# Fitting a minibinder to a DUF1476 protein

This site posed a problem of mixed chemistry: hydrophobic side chains lay among glutamates, arginines and histidines, so a binder had to cover nonpolar surface while leaving nearby charges paired or solvated. The target was a DUF1476 domain-containing protein from Rhodospirillaceae.

Target sequence: MSNVFDDRKKAFEAKYQHDEEQRFRLVSHRNHLFGLWAAEALGLTGADAETYARGVVEVELTARGEDAVIGRVLGDLAARGIDIGEGRLRIKLEKCQGQAEARERAHPREPF

Starting 82-residue minibinder: ELTPEQLLRSAGYIEYIYWESDSPETAAEAIKDFIRSLFDAALADELISFLAGSEDDEEALEDGVKKVVRLIRRKIEELARR

Binder helix 1 made most of the contacts, helix 2 lay by target Glu58 and Leu61, and helix 4 met the target's terminal Phe112. All structures and binding changes were computed, and none was measured. Each step mutated the parent sequence, meaning the best binder up to that point.

## Step 1: p.Arg73Ile

Variant p.Arg73Ile had lower predicted affinity than the parent sequence. Binder Arg73 had formed a salt bridge with target Glu21 and a hydrogen bond to the target Phe112 backbone. An isoleucine side chain can form neither, a plausible cause, although the variant could not be placed reliably.

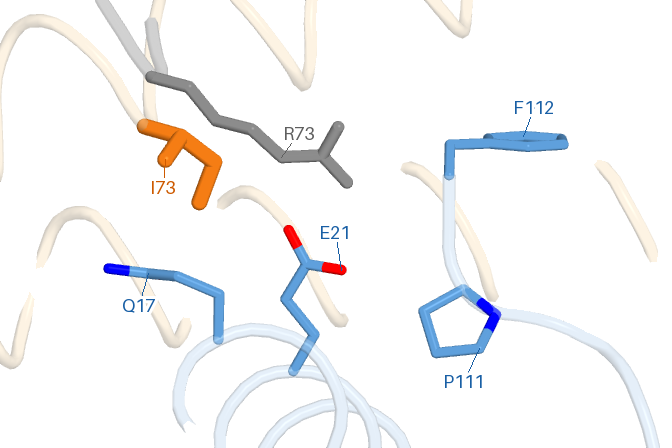
Mutation p.Arg73Ile near target Glu21 and Phe112, with the old side chain gray, the new one orange and target residues blue. The close-ups each come from a single predicted structure, whose polar contacts are dashed; the text goes by what most predictions agree on, which may be fewer bonds.

## Step 2: p.Tyr13Glu + p.Tyr16Val

Modelled binding after p.Tyr13Glu + p.Tyr16Val was greatly reduced. Binder Tyr13 had contacted target Arg54, Val57 and Leu61, while binder Tyr16 lay against target Ser28, His29 and His32, hydrogen-bonding to the last. No dependable structure emerged, but removing both rings probably cost substantial packing.

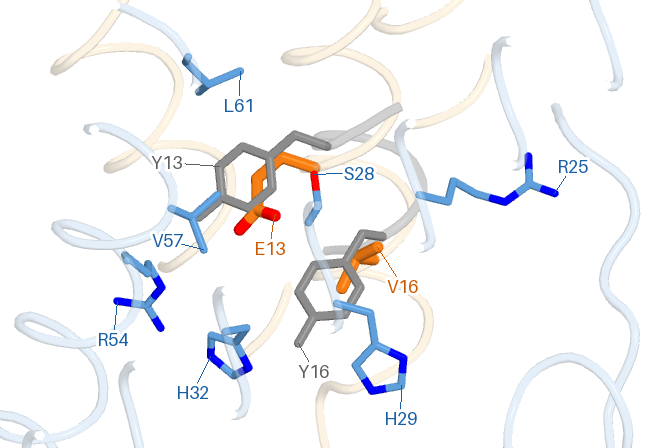
Mutations p.Tyr13Glu + p.Tyr16Val near target His29, His32, Val57 and Leu61.

## Step 3: p.Glu15Phe

The bottom line on p.Glu15Phe was poorer predicted binding. Binder Glu15 had sat near the like-charged target Glu21 but hydrogen-bonded to the target Phe112 backbone. Phenylalanine gave up that bond and rested against target Glu21, Arg25 and Phe112. A rigid ring may have suited this charged neighborhood poorly.

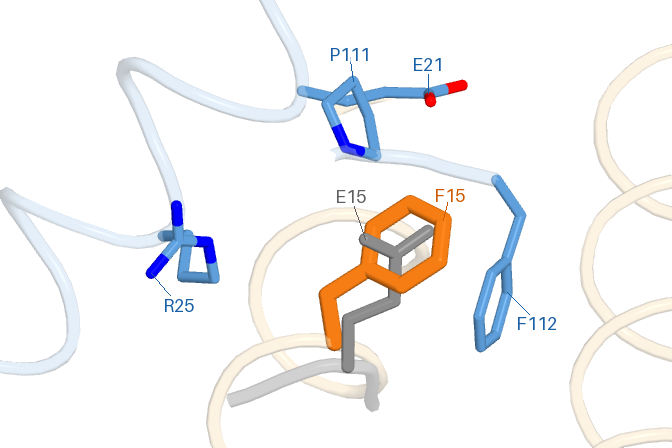
Mutation p.Glu15Phe near target Glu21, Arg25 and Phe112.

## Step 4: p.Ser10Asp + p.Tyr13Ile

Predicted affinity for p.Ser10Asp + p.Tyr13Ile fell sharply. Binder Ser10 had grazed target Leu61, which binder Tyr13 also contacted. The new arrangement was uncertain; a carboxylate beside that leucine may have been costly, but neither mutation was tested alone.

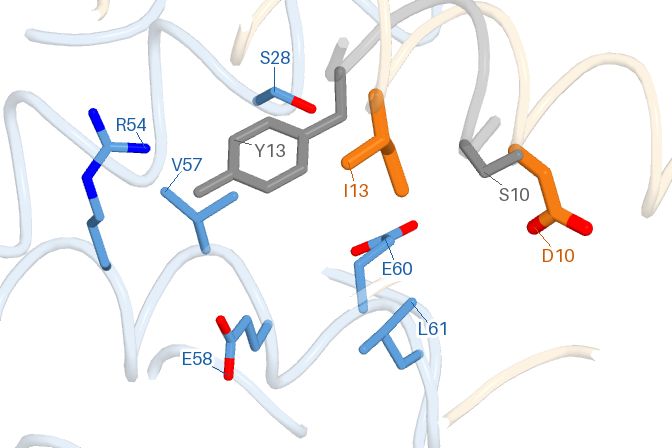
Mutations p.Ser10Asp + p.Tyr13Ile near target Val57, Glu58, Glu60 and Leu61.

## Step 5: p.Gln6Tyr + p.Glu15Pro

Variant p.Gln6Tyr + p.Glu15Pro roughly matched the parent sequence in computed affinity and was not kept. Binder Tyr6 covered target Leu61 and Thr62, which glutamine had only skimmed. Binder Pro15 still touched target Phe112 but lost the hydrogen bond, so gains and losses may have cancelled.

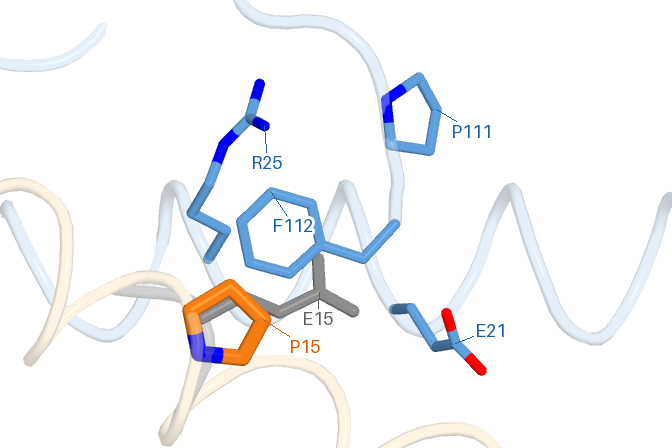
Mutation p.Glu15Pro near target Pro111 and Phe112.

## Step 6: p.Glu20Pro + p.Arg73Gln

Expected binding after p.Glu20Pro + p.Arg73Gln was about unchanged, and the parent sequence stayed. Proline removed the salt bridges to target Arg103 and Arg109, while glutamine held target Glu21 by a hydrogen bond instead of a salt bridge. New packing, including binder Trp19 against target His29, perhaps compensated.

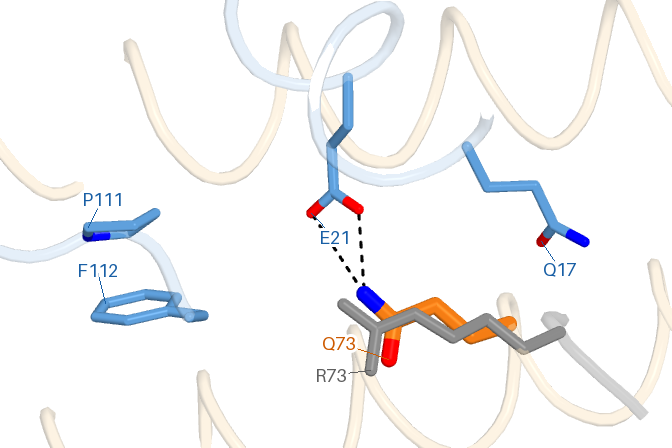
Mutation p.Arg73Gln near target Glu21 and Phe112.

## Step 7: p.Tyr13Val

On balance, p.Tyr13Val left predicted binding essentially unaffected and was not adopted. Tyrosine had touched target Arg54, Val57 and Leu61; valine met target Phe24 and Val57. A small hydrophobic side chain apparently sufficed here.

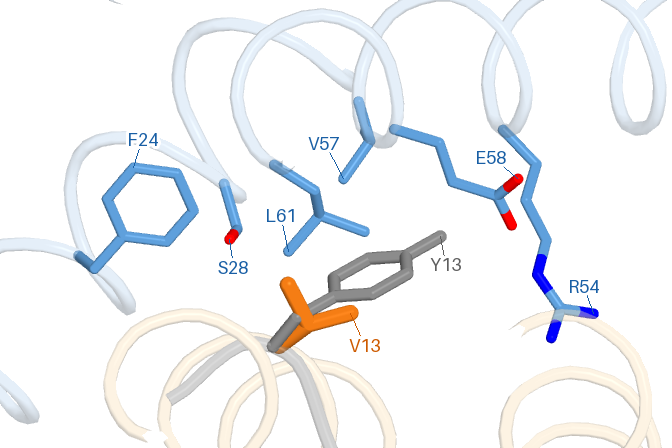
Mutation p.Tyr13Val near target Phe24, Val57 and Leu61.

## Step 8: p.Leu8Phe + p.Glu20Gln

Predicted affinity for p.Leu8Phe + p.Glu20Gln went down. Binder Leu8 had fitted against target Gln17, Glu20 and Glu21, and the binder's own Glu20 had paired with target Arg103 and Arg109. Added bulk or lost charge could have been responsible, but no trustworthy geometry was obtained.

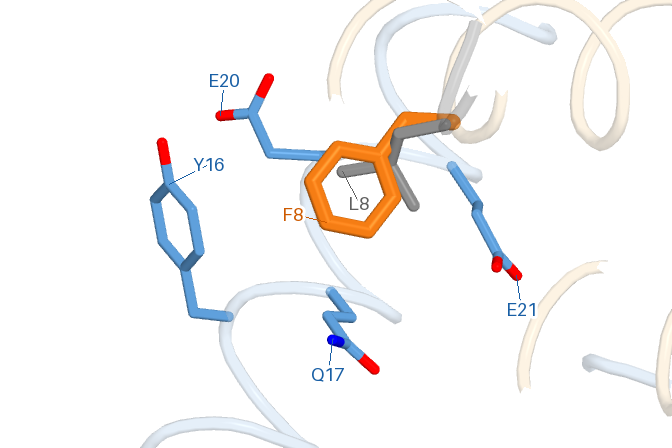
Mutation p.Leu8Phe near target Gln17, Glu20 and Glu21.

## Step 9: p.Glu62Arg + p.Val69Ile

Variant p.Glu62Arg + p.Val69Ile increased predicted affinity and became the parent sequence. Binder Ile69 reached target Phe112, whereas valine had made no lasting contact. Binder Arg62 only brushed target Glu110 and Phe112, losing glutamate's packing against that ring. Either the extra carbon or a positive charge near target Glu110 could have helped.

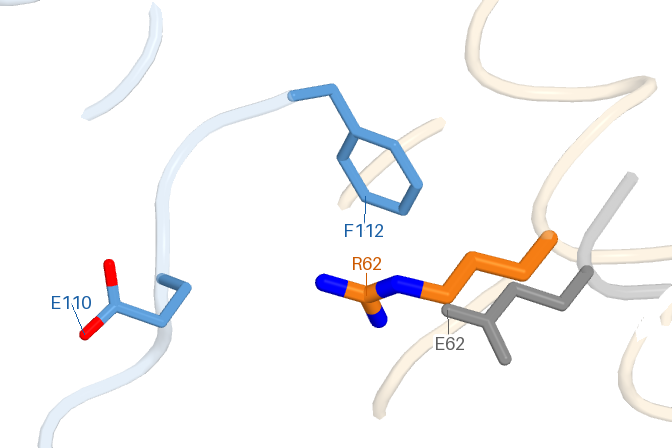
Mutation p.Glu62Arg near target Glu110 and Phe112.

## Step 10: p.Tyr16Leu + p.Trp19Phe

Modelled binding after p.Tyr16Leu + p.Trp19Phe was reduced. Binder Leu16 still met target Ser28, His29 and His32, without the hydrogen bond, and binder Phe19 still met target Arg109 and Phe112. The smaller side chains probably covered the same partners less fully.

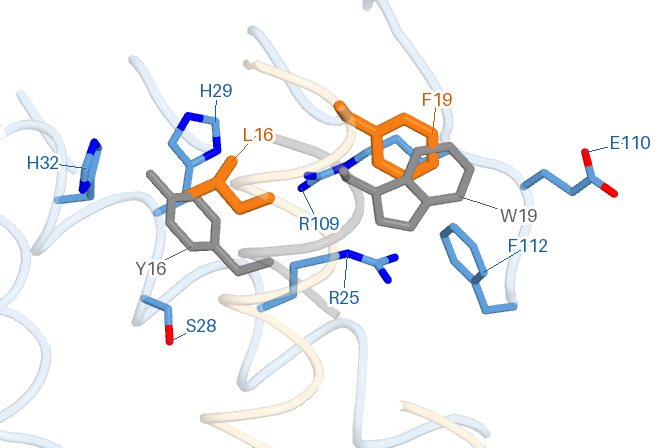
Mutations p.Tyr16Leu + p.Trp19Phe near target His29, His32, Arg109 and Phe112.

## Step 11: p.Gly12Tyr + p.Arg62Lys

The net result of p.Gly12Tyr + p.Arg62Lys was poorer predicted binding. Both positions went from glancing to firm contact, tyrosine with target Glu21 and Phe24, lysine with target Phe112. However, binder Leu8 and Ala11 lost contacts, suggesting that the ring displaced helix 1.

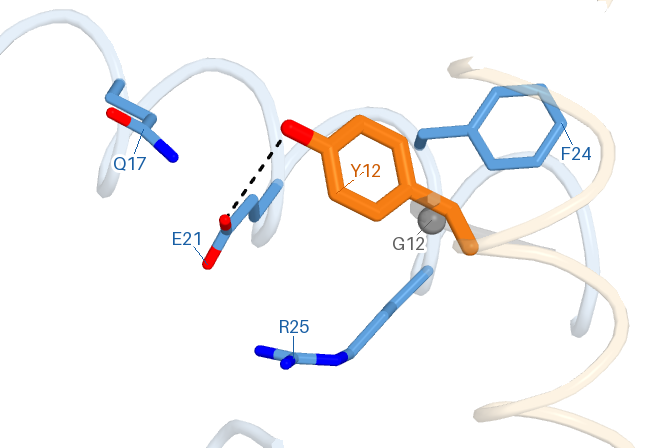
Mutation p.Gly12Tyr near target Glu21, Phe24 and Arg25.

## Step 12: p.Glu15Arg + p.Asp33Asn

Predicted affinity for p.Glu15Arg + p.Asp33Asn stayed about the same, and neither mutation was retained. Binder position 15 exchanged a salt bridge with target Arg25 for one with target Glu21, plausibly an even trade. Binder position 33 made no persistent contact in either the parent sequence or the variant.

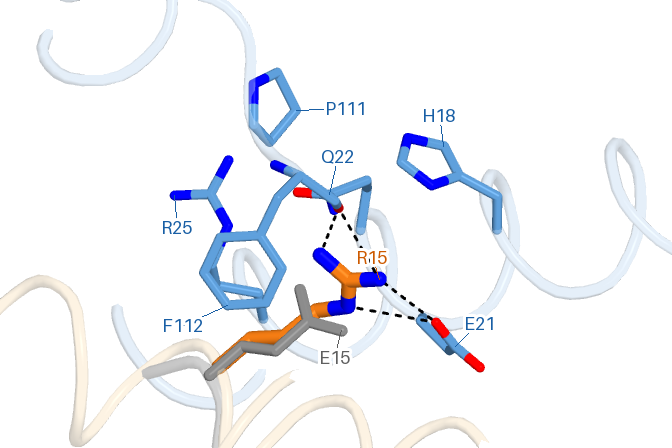
Mutation p.Glu15Arg near target Glu21, Arg25 and Phe112.

## Step 13: p.Ala11Glu

Variant p.Ala11Glu decreased computed affinity relative to the parent sequence. Alanine had nestled against target Glu21, whereas glutamate found no stable partner. Repulsion between the two carboxylates was a likely reason.

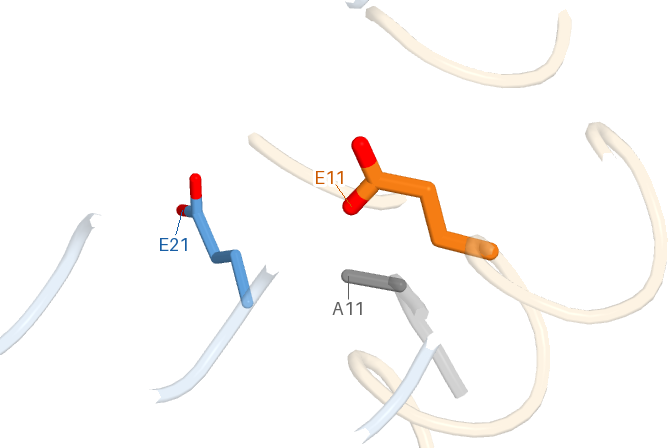
Mutation p.Ala11Glu near target Glu21.

## Step 14: p.Gly12Ile

Binding after p.Gly12Ile was predicted to weaken. Isoleucine pressed against target Glu21, Phe24 and Arg25, which glycine had scarcely reached, but binder Ala11 again lost target Glu21. As in step 11, bulk here seemed to hinder the helix's close approach.

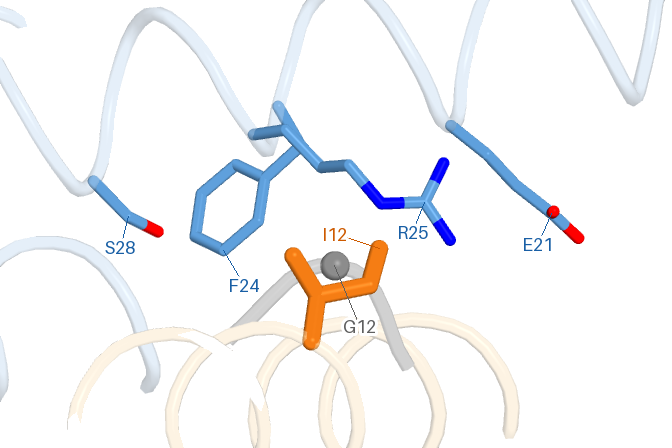
Mutation p.Gly12Ile near target Glu21, Phe24 and Arg25.

## Step 15: p.Phe34Tyr + p.Ile69Val

The bottom line on p.Phe34Tyr + p.Ile69Val was poorer modelled binding. The ring at binder position 34 shifted from target Leu61 to Glu58, and the restored binder Val69 lost target Phe112. Either loss of hydrophobic contact could have explained the decline.

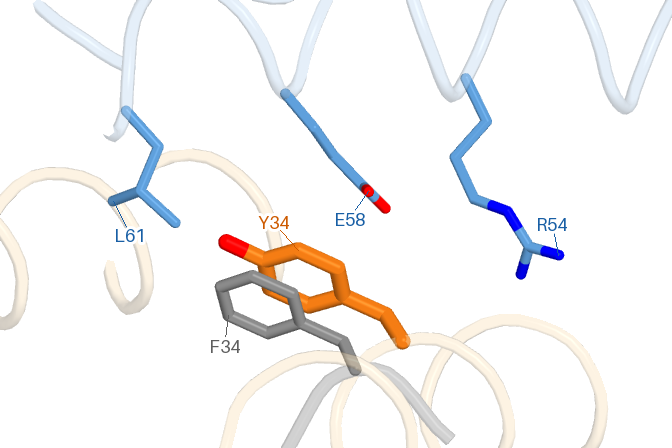
Mutation p.Phe34Tyr near target Glu58 and Leu61.

## Step 16: p.Ala11Val + p.Tyr16Phe

Predicted affinity for p.Ala11Val + p.Tyr16Phe went up, and both mutations were carried forward. Valine retained target Glu21, phenylalanine retained target Ser28, His29 and His32, and binder Glu20 gained packing against target Arg103. The hydrogen bond to target His32 thus appeared dispensable, though the contacts did not reveal which mutation helped.

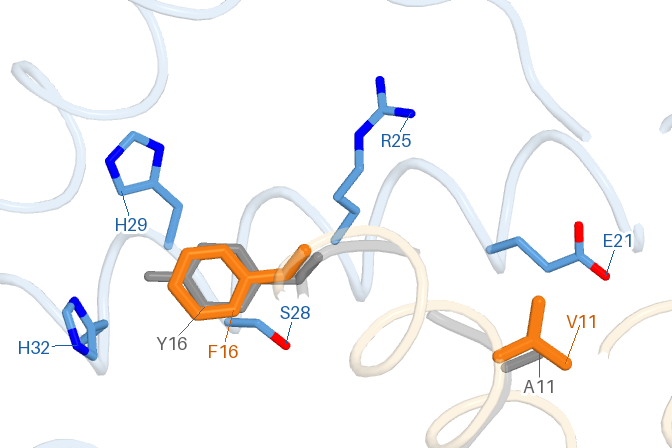
Mutations p.Ala11Val + p.Tyr16Phe near target Glu21, Ser28, His29 and His32.

## Step 17: p.Ser37Arg

Variant p.Ser37Arg raised computed affinity and became the parent sequence. Serine had made no consistent contact, whereas arginine formed a salt bridge with target Glu58. Its length and positive charge probably let helix 2 engage an acid beyond serine's reach.

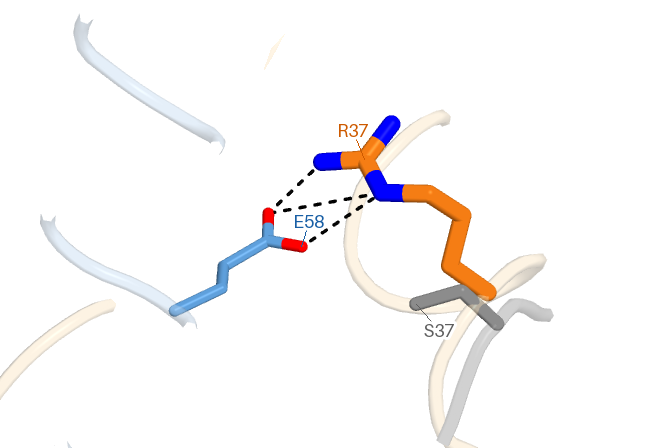
Mutation p.Ser37Arg near target Glu58.

## Step 18: p.Tyr13Val + p.Glu15Met

Expected binding after p.Tyr13Val + p.Glu15Met improved, and both were kept. Binder position 13 traded target Glu58 for Phe24 while holding target Val57 and Leu61. Methionine gave up the salt bridge to target Arg25, removed the like charge beside target Glu21, and lay along target Glu21, Gln22, Arg25 and Phe112. Valine alone had been neutral in an earlier parent sequence, hinting that the flexible, uncharged methionine or the combination mattered.

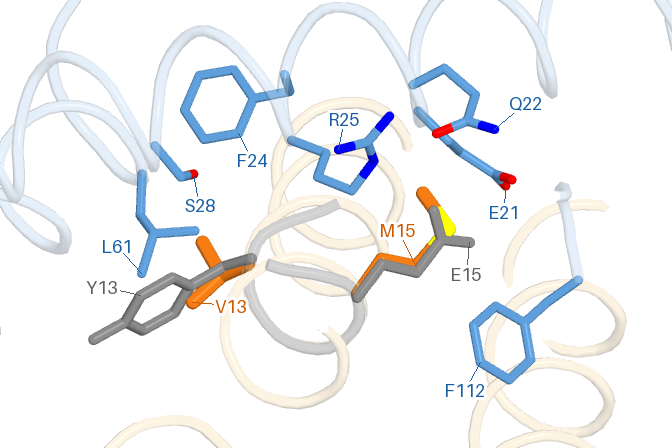
Mutations p.Tyr13Val + p.Glu15Met near target Glu21, Phe24, Arg25, Leu61 and Phe112.

## Step 19: p.Gln6Glu + p.Ser10Ala

On balance, p.Gln6Glu + p.Ser10Ala left predicted binding about level and was set aside. Binder position 6 went from skimming target Leu61 and Thr62 to resting on the threonine, while binder Ala10, like serine, only grazed target Leu61. Both changes seemed peripheral.

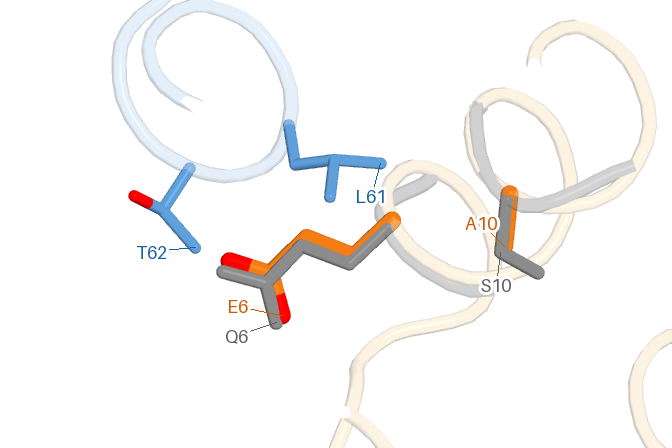
Mutations p.Gln6Glu + p.Ser10Ala near target Leu61 and Thr62.

## The resulting design

The best design came from step 18 and carried p.Ala11Val + p.Tyr13Val + p.Glu15Met + p.Tyr16Phe + p.Ser37Arg + p.Glu62Arg + p.Val69Ile. Its predicted binding was far better than the starting design's, and its interface was modelled with confidence.

Final sequence: ELTPEQLLRSVGVIMFIYWESDSPETAAEAIKDFIRRLFDAALADELISFLAGSEDDEEALRDGVKKVIRLIRRKIEELARR

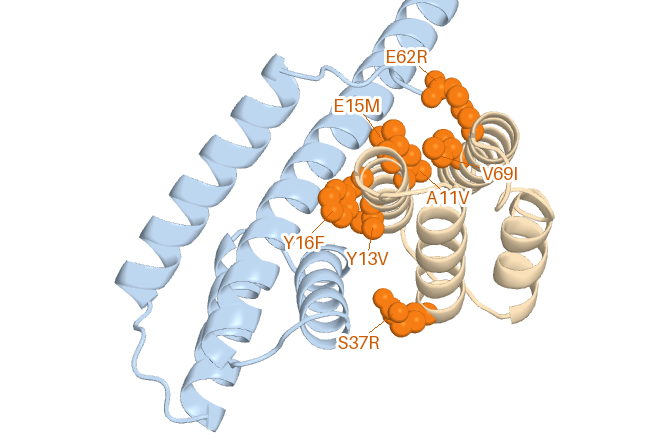
The final complex, with the target pale blue, the binder pale orange and side chains that differ from the start as orange spheres.

## What this target wants from a binder

The predictions favored a largely hydrophobic face on binder helix 1: valine at 11 against target Glu21, glycine at 12, a compact hydrophobe at 13 against target Phe24, Val57 and Leu61, flexible methionine at 15, and an aromatic ring at 16 beside target His29 and His32. Target Phe112 was surrounded by binder Met15, Tyr18, Trp19, Arg62, Val65, Lys66 and Ile69.

Around this packing, the favored design paired charges: binder Arg37 with target Glu58, binder Arg62 with target Glu110, binder Arg73 with target Glu21, and binder Glu20 with target Arg103 and Arg109, although the last two binder residues could be replaced together at little predicted cost.

The predictions disfavored bulk at binder position 12, glutamate at 11, phenylalanine at 15 and isoleucine at 73. Paired mutations also cautioned, less specifically, against aspartate at 10, glutamate at 13, and aliphatic residues at 16.